User: What is the target, and where does the binder sit?

Expert: It is a DUF5640 domain-containing protein from Alphaproteobacteria, possibly just one domain of it. A helical minibinder of 67 residues sits against its strands, neighboring loops and N-terminal helix. All structures and binding changes here are computed, and none has been checked by experiment.

User: These are the sequences.

Target: MRSWLAVSGAVLTLFALSGGGAMAEPVSSIGEVAGSWQSKSGVLTLEIRQDGTFSVTYPSATRNGVAKLIDGALVLPFSNNQGELKLGWNSGALEGSYIIDIVTGPLRIERVANKD

Starting binder: SEKEEIEKLEEELLRKIREYAKENGFSDEEVKIIEDIFRYLVKKLAKNPKIVKTIFLKVKLFIDYLQ

The two are predicted to dock like this:
């Protein structure tokens, strides 16, 4: 089962547009998530500033916007309307889903060396 | 060039796929099938490099999420 799930996940990532299924705890304020974040490989990074603005960077683009808290979820809609991140707390990381262009998927990011 | 950039991304991702499959006990035959499917999809999509880069991002983020 695990082996086929991993194989299916790799193939489905190339074809599927499914959103991520994350179990997450509420985010209480923008201040608690301000800082620098990245996925495990660093292919996606996120900067959330104290004023609530954010920047998401991945190899093909940098996207910006203003963070929102909606029903305990951290919602990061891109100002160009071509995507968003929706995140919550999970074991000290932010976990949830992304929409980037026409592609969606699960996302987990961890805080980069704390500069706060 | 974009063609060279896409080829480098393809090779990097195939290496990651092989590493992941080895760690999870996939047979050499299963790995080859996955690689063949991936190469076919890259070839089919290569004329639209933005879409190819977005799909590579999706695969990298999924691999990150599993680890």

What does changing the binder's isoleucine 37 to valine do?

Expert: Predicted binding is unchanged, so the start remains the working design. On helix 2, Ile37 has no stable contact to lose, and valine only grazes target Val7.

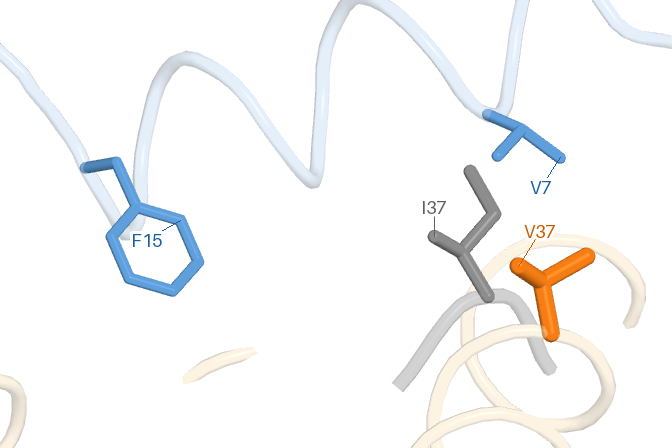
Isoleucine 37 to valine near Val7 and Phe15, with the old side chain gray, the new orange and target residues blue. Only one of the repeated predictions is pictured each time, with dashes for its possible hydrogen bonds; the text counts only contacts that most of the models share.

User: What about lysine 58 to tryptophan with leucine 61 to tyrosine?

Expert: This variant ranks worse and is dropped. On helix 3, Lys58 lies against target Val103 and hydrogen-bonds to the Thr104 backbone, while Leu61 nestles among Val43, Leu44, Tyr98 and Leu107. The rings may be too bulky, but the variant cannot be placed reliably, and neither change is isolated.

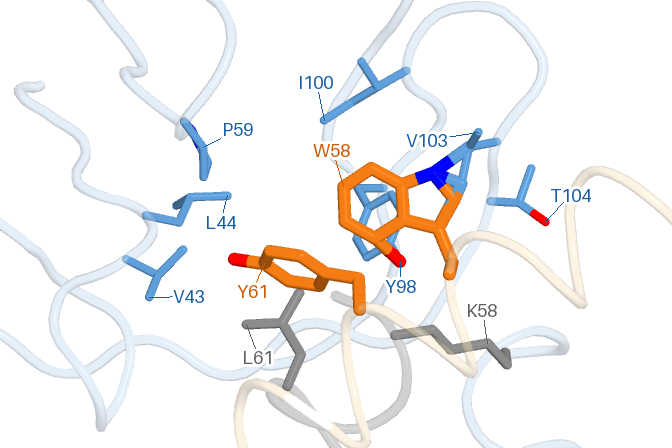
Lysine 58 to tryptophan and leucine 61 to tyrosine, with target Val43, Leu44, Tyr98 and Val103.

User: And tyrosine 65 to valine?

Expert: The calculation disfavors it, so tyrosine stays. Tyr65, on helix 3, hydrogen-bonds to target Glu95 and rests on Pro106, Leu107 and Arg108. Valine lacks that reach and hydroxyl, which may matter in this design, though its placement is uncertain.

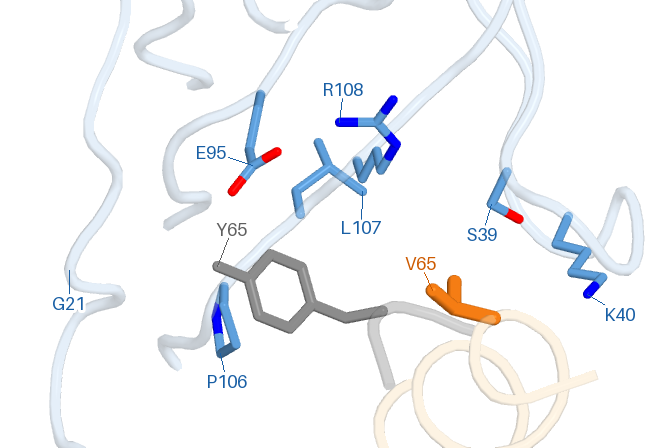
Tyrosine 65 to valine, overlaid on the earlier pose, with target Glu95, Pro106, Leu107 and Arg108.

User: How about threonine 54 to leucine with phenylalanine 56 to tyrosine?

Expert: Predicted binding is improved, and both helix 3 changes enter the working design. Thr54 touches only target Val103, whereas leucine also reaches Asp101 and Ile102. Neither ring at 56 holds a contact here. Broader nonpolar packing is a plausible cause, but the two effects cannot be separated.

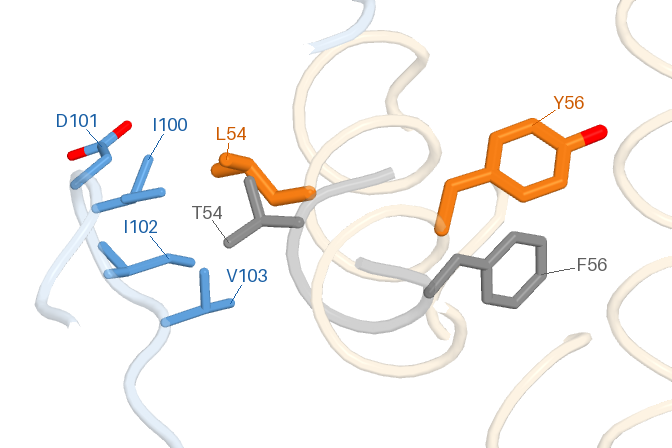
Threonine 54 to leucine and phenylalanine 56 to tyrosine, with target Asp101, Ile102 and Val103.

User: Suppose glutamate 30 to aspartate is paired with tyrosine 65 to valine?

Expert: The ranking holds about level, and neither is kept. On helix 2, Glu30 hydrogen-bonds to the target's Arg2 backbone; the shorter aspartate merely brushes Ser3, Ala6 and Val7. Val65 retains Pro106 and Leu107 but loses Glu95 and Arg108. Tyrosine is thus not always needed, though the contacts don't explain why.

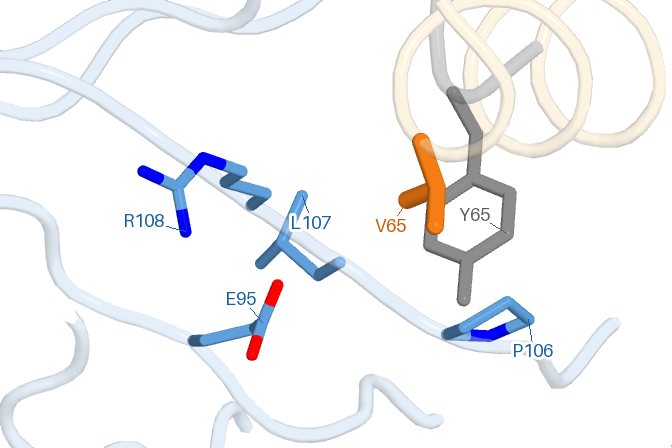
Tyrosine 65 to valine beside target Glu95, Pro106, Leu107 and Arg108.

User: What happens with lysine 53 to leucine?

Expert: It is predicted to bind far better and joins the working design. On helix 3, lysine touches target Ser60, while leucine also covers Pro59, whose nonpolar ring probably suits an uncharged neighbor. On helix 1, binder Tyr20 and Asn24 gain hydrogen bonds to the target's Ser41 backbone and Lys40, respectively. Binder Ile34 and Phe62 lose contacts with target Val7 and Leu17.

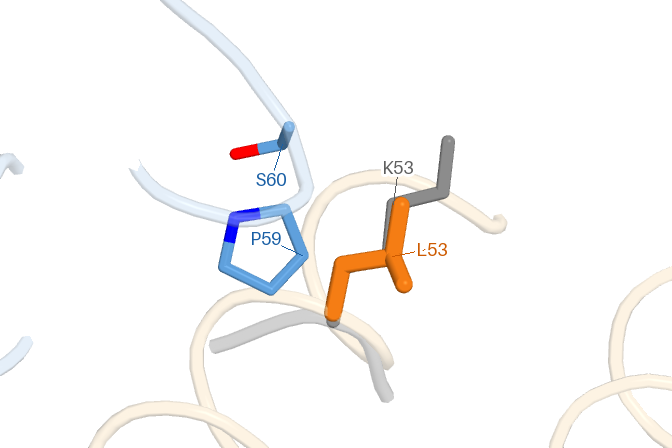
Lysine 53 to leucine beside target Pro59 and Ser60.

User: And isoleucine 33 to lysine?

Expert: It ranks about the same and is not adopted. This helix 2 position trades target Val7 for Trp4, perhaps because lysine's long carbon chain can also pack against nonpolar surfaces.

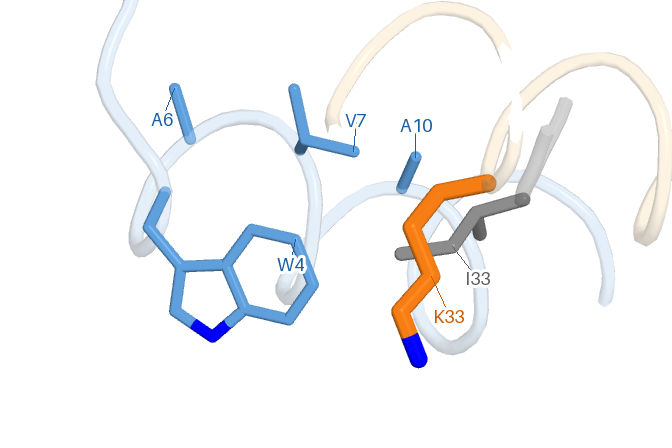
Isoleucine 33 to lysine near target Trp4 and Val7.

User: What of isoleucine 37 to valine with phenylalanine 62 to tyrosine?

Expert: Predicted binding is sharply reduced, so both are discarded. Ile37 now touches target Val11 and Leu14, which valine loses. On helix 3, Phe62 rests on Thr13 and Leu14; tyrosine instead meets Leu17, Ser18 and Pro106, hydrogen-bonding to the Leu17 backbone. The binder shifts, and although its Lys58 gains a bond to Ser18, losing the Tyr20 and Asn24 bonds may cost more.

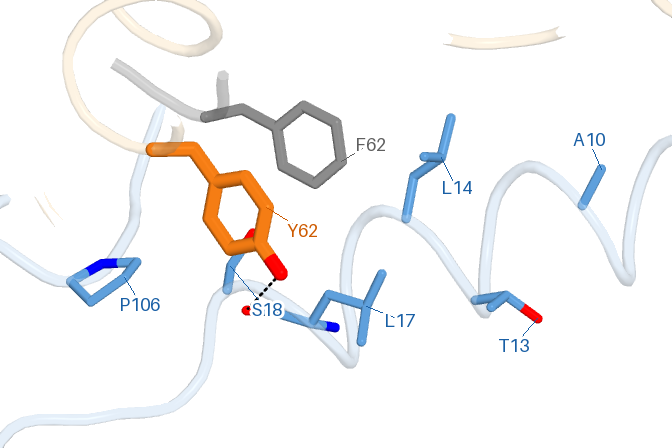
Phenylalanine 62 to tyrosine among target Thr13, Leu14, Leu17, Ser18 and Pro106.

User: And phenylalanine 62 to tyrosine alone?

Expert: The calculation shows no clear preference, so phenylalanine stays. Tyrosine keeps target Leu14 but loses Thr13, and binder Ile33 leaves Val7. The hydroxyl alone does not account for the preceding drop.

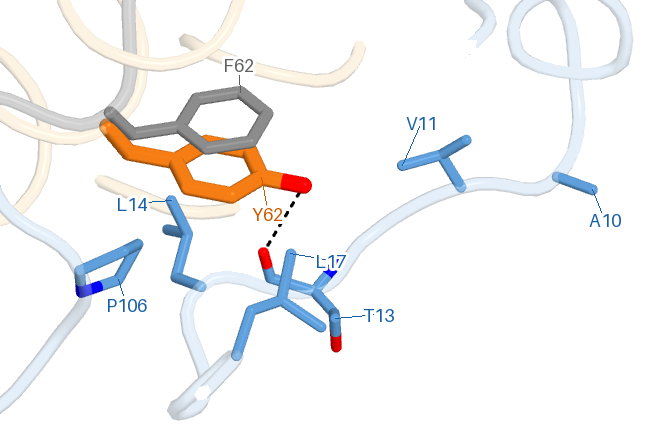
Phenylalanine 62 to tyrosine near target Thr13 and Leu14.

User: What if asparagine 24 to phenylalanine accompanies phenylalanine 62 to tyrosine?

Expert: That ranks far worse and is set aside. Phe24 cannot hydrogen-bond to target Lys40, and Tyr62 moves to Leu17 and Pro106. Binder Tyr20 loses Ser41 and Leu53 loses Pro59, though Phe26 gains Ala10. Since Tyr62 alone is tolerated, Phe24 or the combination seems responsible.

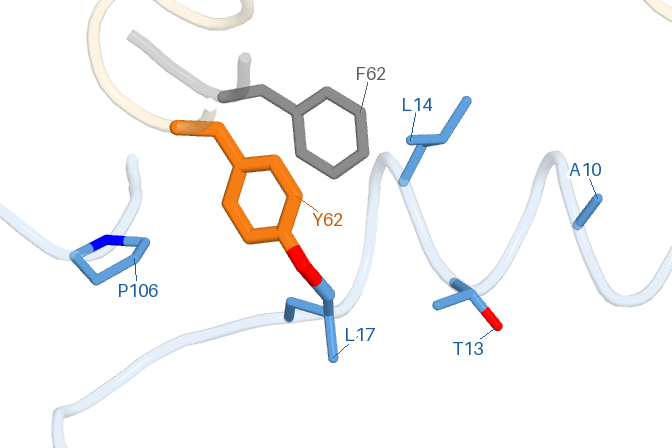
Phenylalanine 62 to tyrosine with target Thr13, Leu14, Leu17 and Pro106.

User: How do glutamate 29 to lysine and isoleucine 33 to threonine fare?

Expert: Predicted binding barely moves, and neither carries forward. These helix 2 positions give up a faint touch on target Ser3 and packing on Val7, and binder Tyr20 loses its hydrogen bond. Those contacts appear dispensable here.

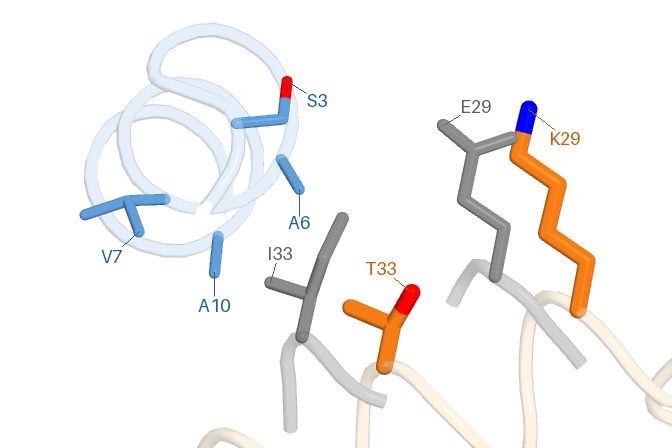
Glutamate 29 to lysine and isoleucine 33 to threonine near target Ser3 and Val7.

User: What about isoleucine 37 to valine alone, on the current working design?

Expert: It ranks about level, so isoleucine remains. Valine exchanges target Val11 and Leu14 for Phe15, another nonpolar partner. Val37 and Tyr62 are therefore tolerated separately but disfavored together, perhaps because both loosen packing around Leu14.

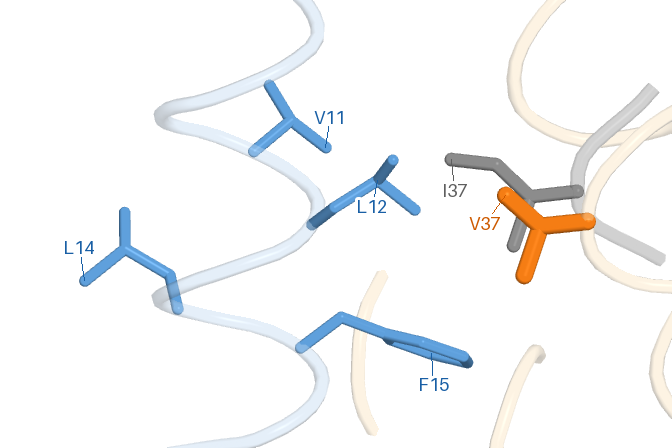
Isoleucine 37 to valine beside target Val11, Leu14 and Phe15.

User: And tyrosine 20 to glutamine with lysine 60 to glutamine?

Expert: Predicted binding is essentially unchanged, as is the working design. Gln20 loses the hydrogen bond and only skims target Ser41. On helix 3, Gln60 keeps lysine's contact with Val43 and adds Ser41, while binder Asn24 packs against Lys40, possibly compensating.

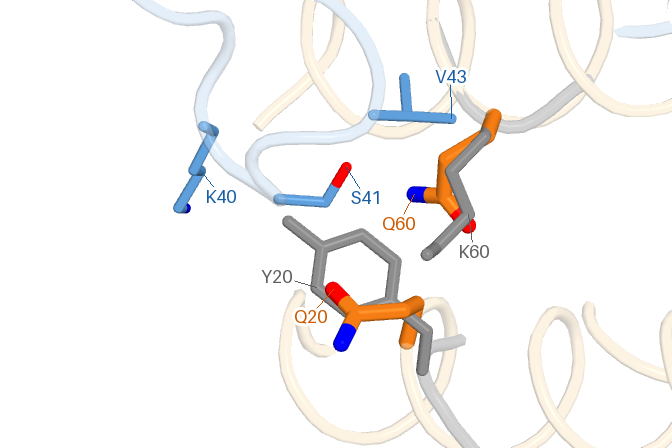
Tyrosine 20 to glutamine and lysine 60 to glutamine, with target Lys40, Ser41 and Val43.

User: What does leucine 66 to arginine do?

Expert: It is strongly disfavored by the calculation and is not kept. Neither side chain, near the binder's C-terminus, has a lasting target contact. Yet binder Tyr20 and Asn24 lose their bonds, and Phe62 gains target Leu17. The effect looks indirect, perhaps from a charge disturbing the binder's own packing.

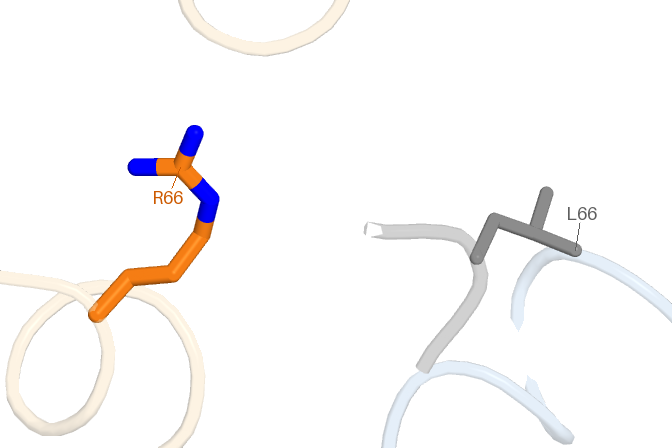
Leucine 66 to arginine, with the old binder overlaid on the new pose and no target residue close enough to draw.

User: And leucine 53 to tyrosine with aspartate 64 to serine?

Expert: This variant is predicted to bind far worse and is dropped. Leu53 covers target Pro59 and Ser60, while Asp64, on helix 3, hydrogen-bonds to Ser39 and Ser41 and lies against Lys40. Tyrosine may be too large or serine too short, but no dependable pose emerges, and either could be responsible.

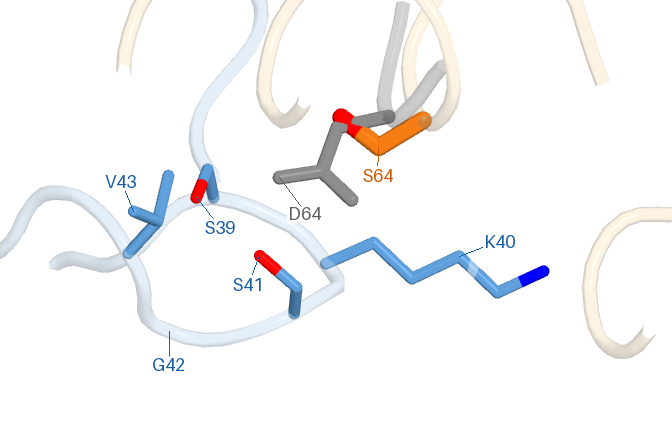
Aspartate 64 to serine, overlaid on the earlier pose, with target Ser39, Lys40 and Ser41.

User: How about glutamate 29 to aspartate?

Expert: The ranking is about the same, so glutamate stays. The shorter acid loses only a glancing contact with target Ser3.

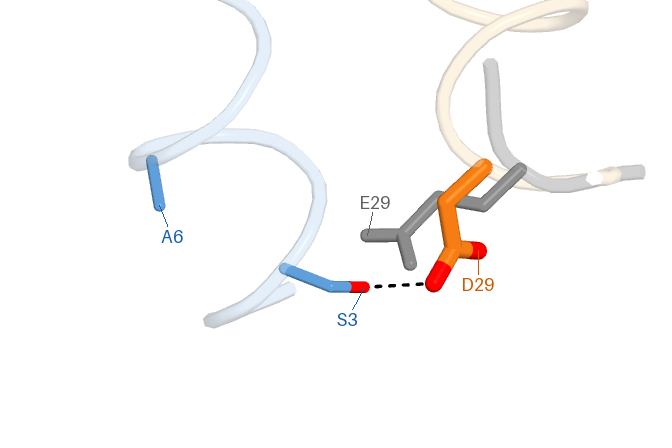
Glutamate 29 to aspartate near target Ser3 and Ala6.

User: Which design is best overall?

Expert: The one with Leu53, Leu54 and Tyr56 ranks far better than the start, with a confidently predicted interface.

Its sequence: SEKEEIEKLEEELLRKIREYAKENGFSDEEVKIIEDIFRYLVKKLAKNPKIVLLIYLKVKLFIDYLQ

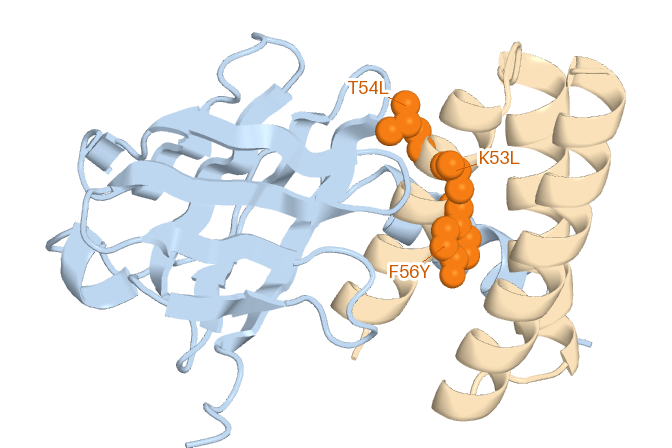
The final complex, with the target pale blue, the binder pale orange and side chains differing from the start as orange spheres.

User: What does this target want from a binder?

Expert: The predictions favor nonpolar packing along binder helix 3: Leu53 on target Pro59, Leu54 on Val103, Leu57 against Val43, Tyr58 and Ile100, and Leu61 in the patch around Leu44 and Tyr98. Leu53 is the one isolated gain. Binder Tyr56 also ends up against Val43 and Pro59.

Polar side chains complete the modelled interface: binder Asp64, Asn24 and the replaceable Tyr20 bond to the target's Ser39 to Ser41 loop, Lys58 to the Thr104 backbone, and Tyr65 to Glu95. Binder positions 29 and 33 appear permissive.

The calculation argues against arginine at 66 and, depending on the design, valine at 65. It also disfavors the pairs Trp58 with Tyr61, Tyr53 with Ser64, and Tyr62 with either Phe24 or Val37, so changes tolerated separately still need checking together.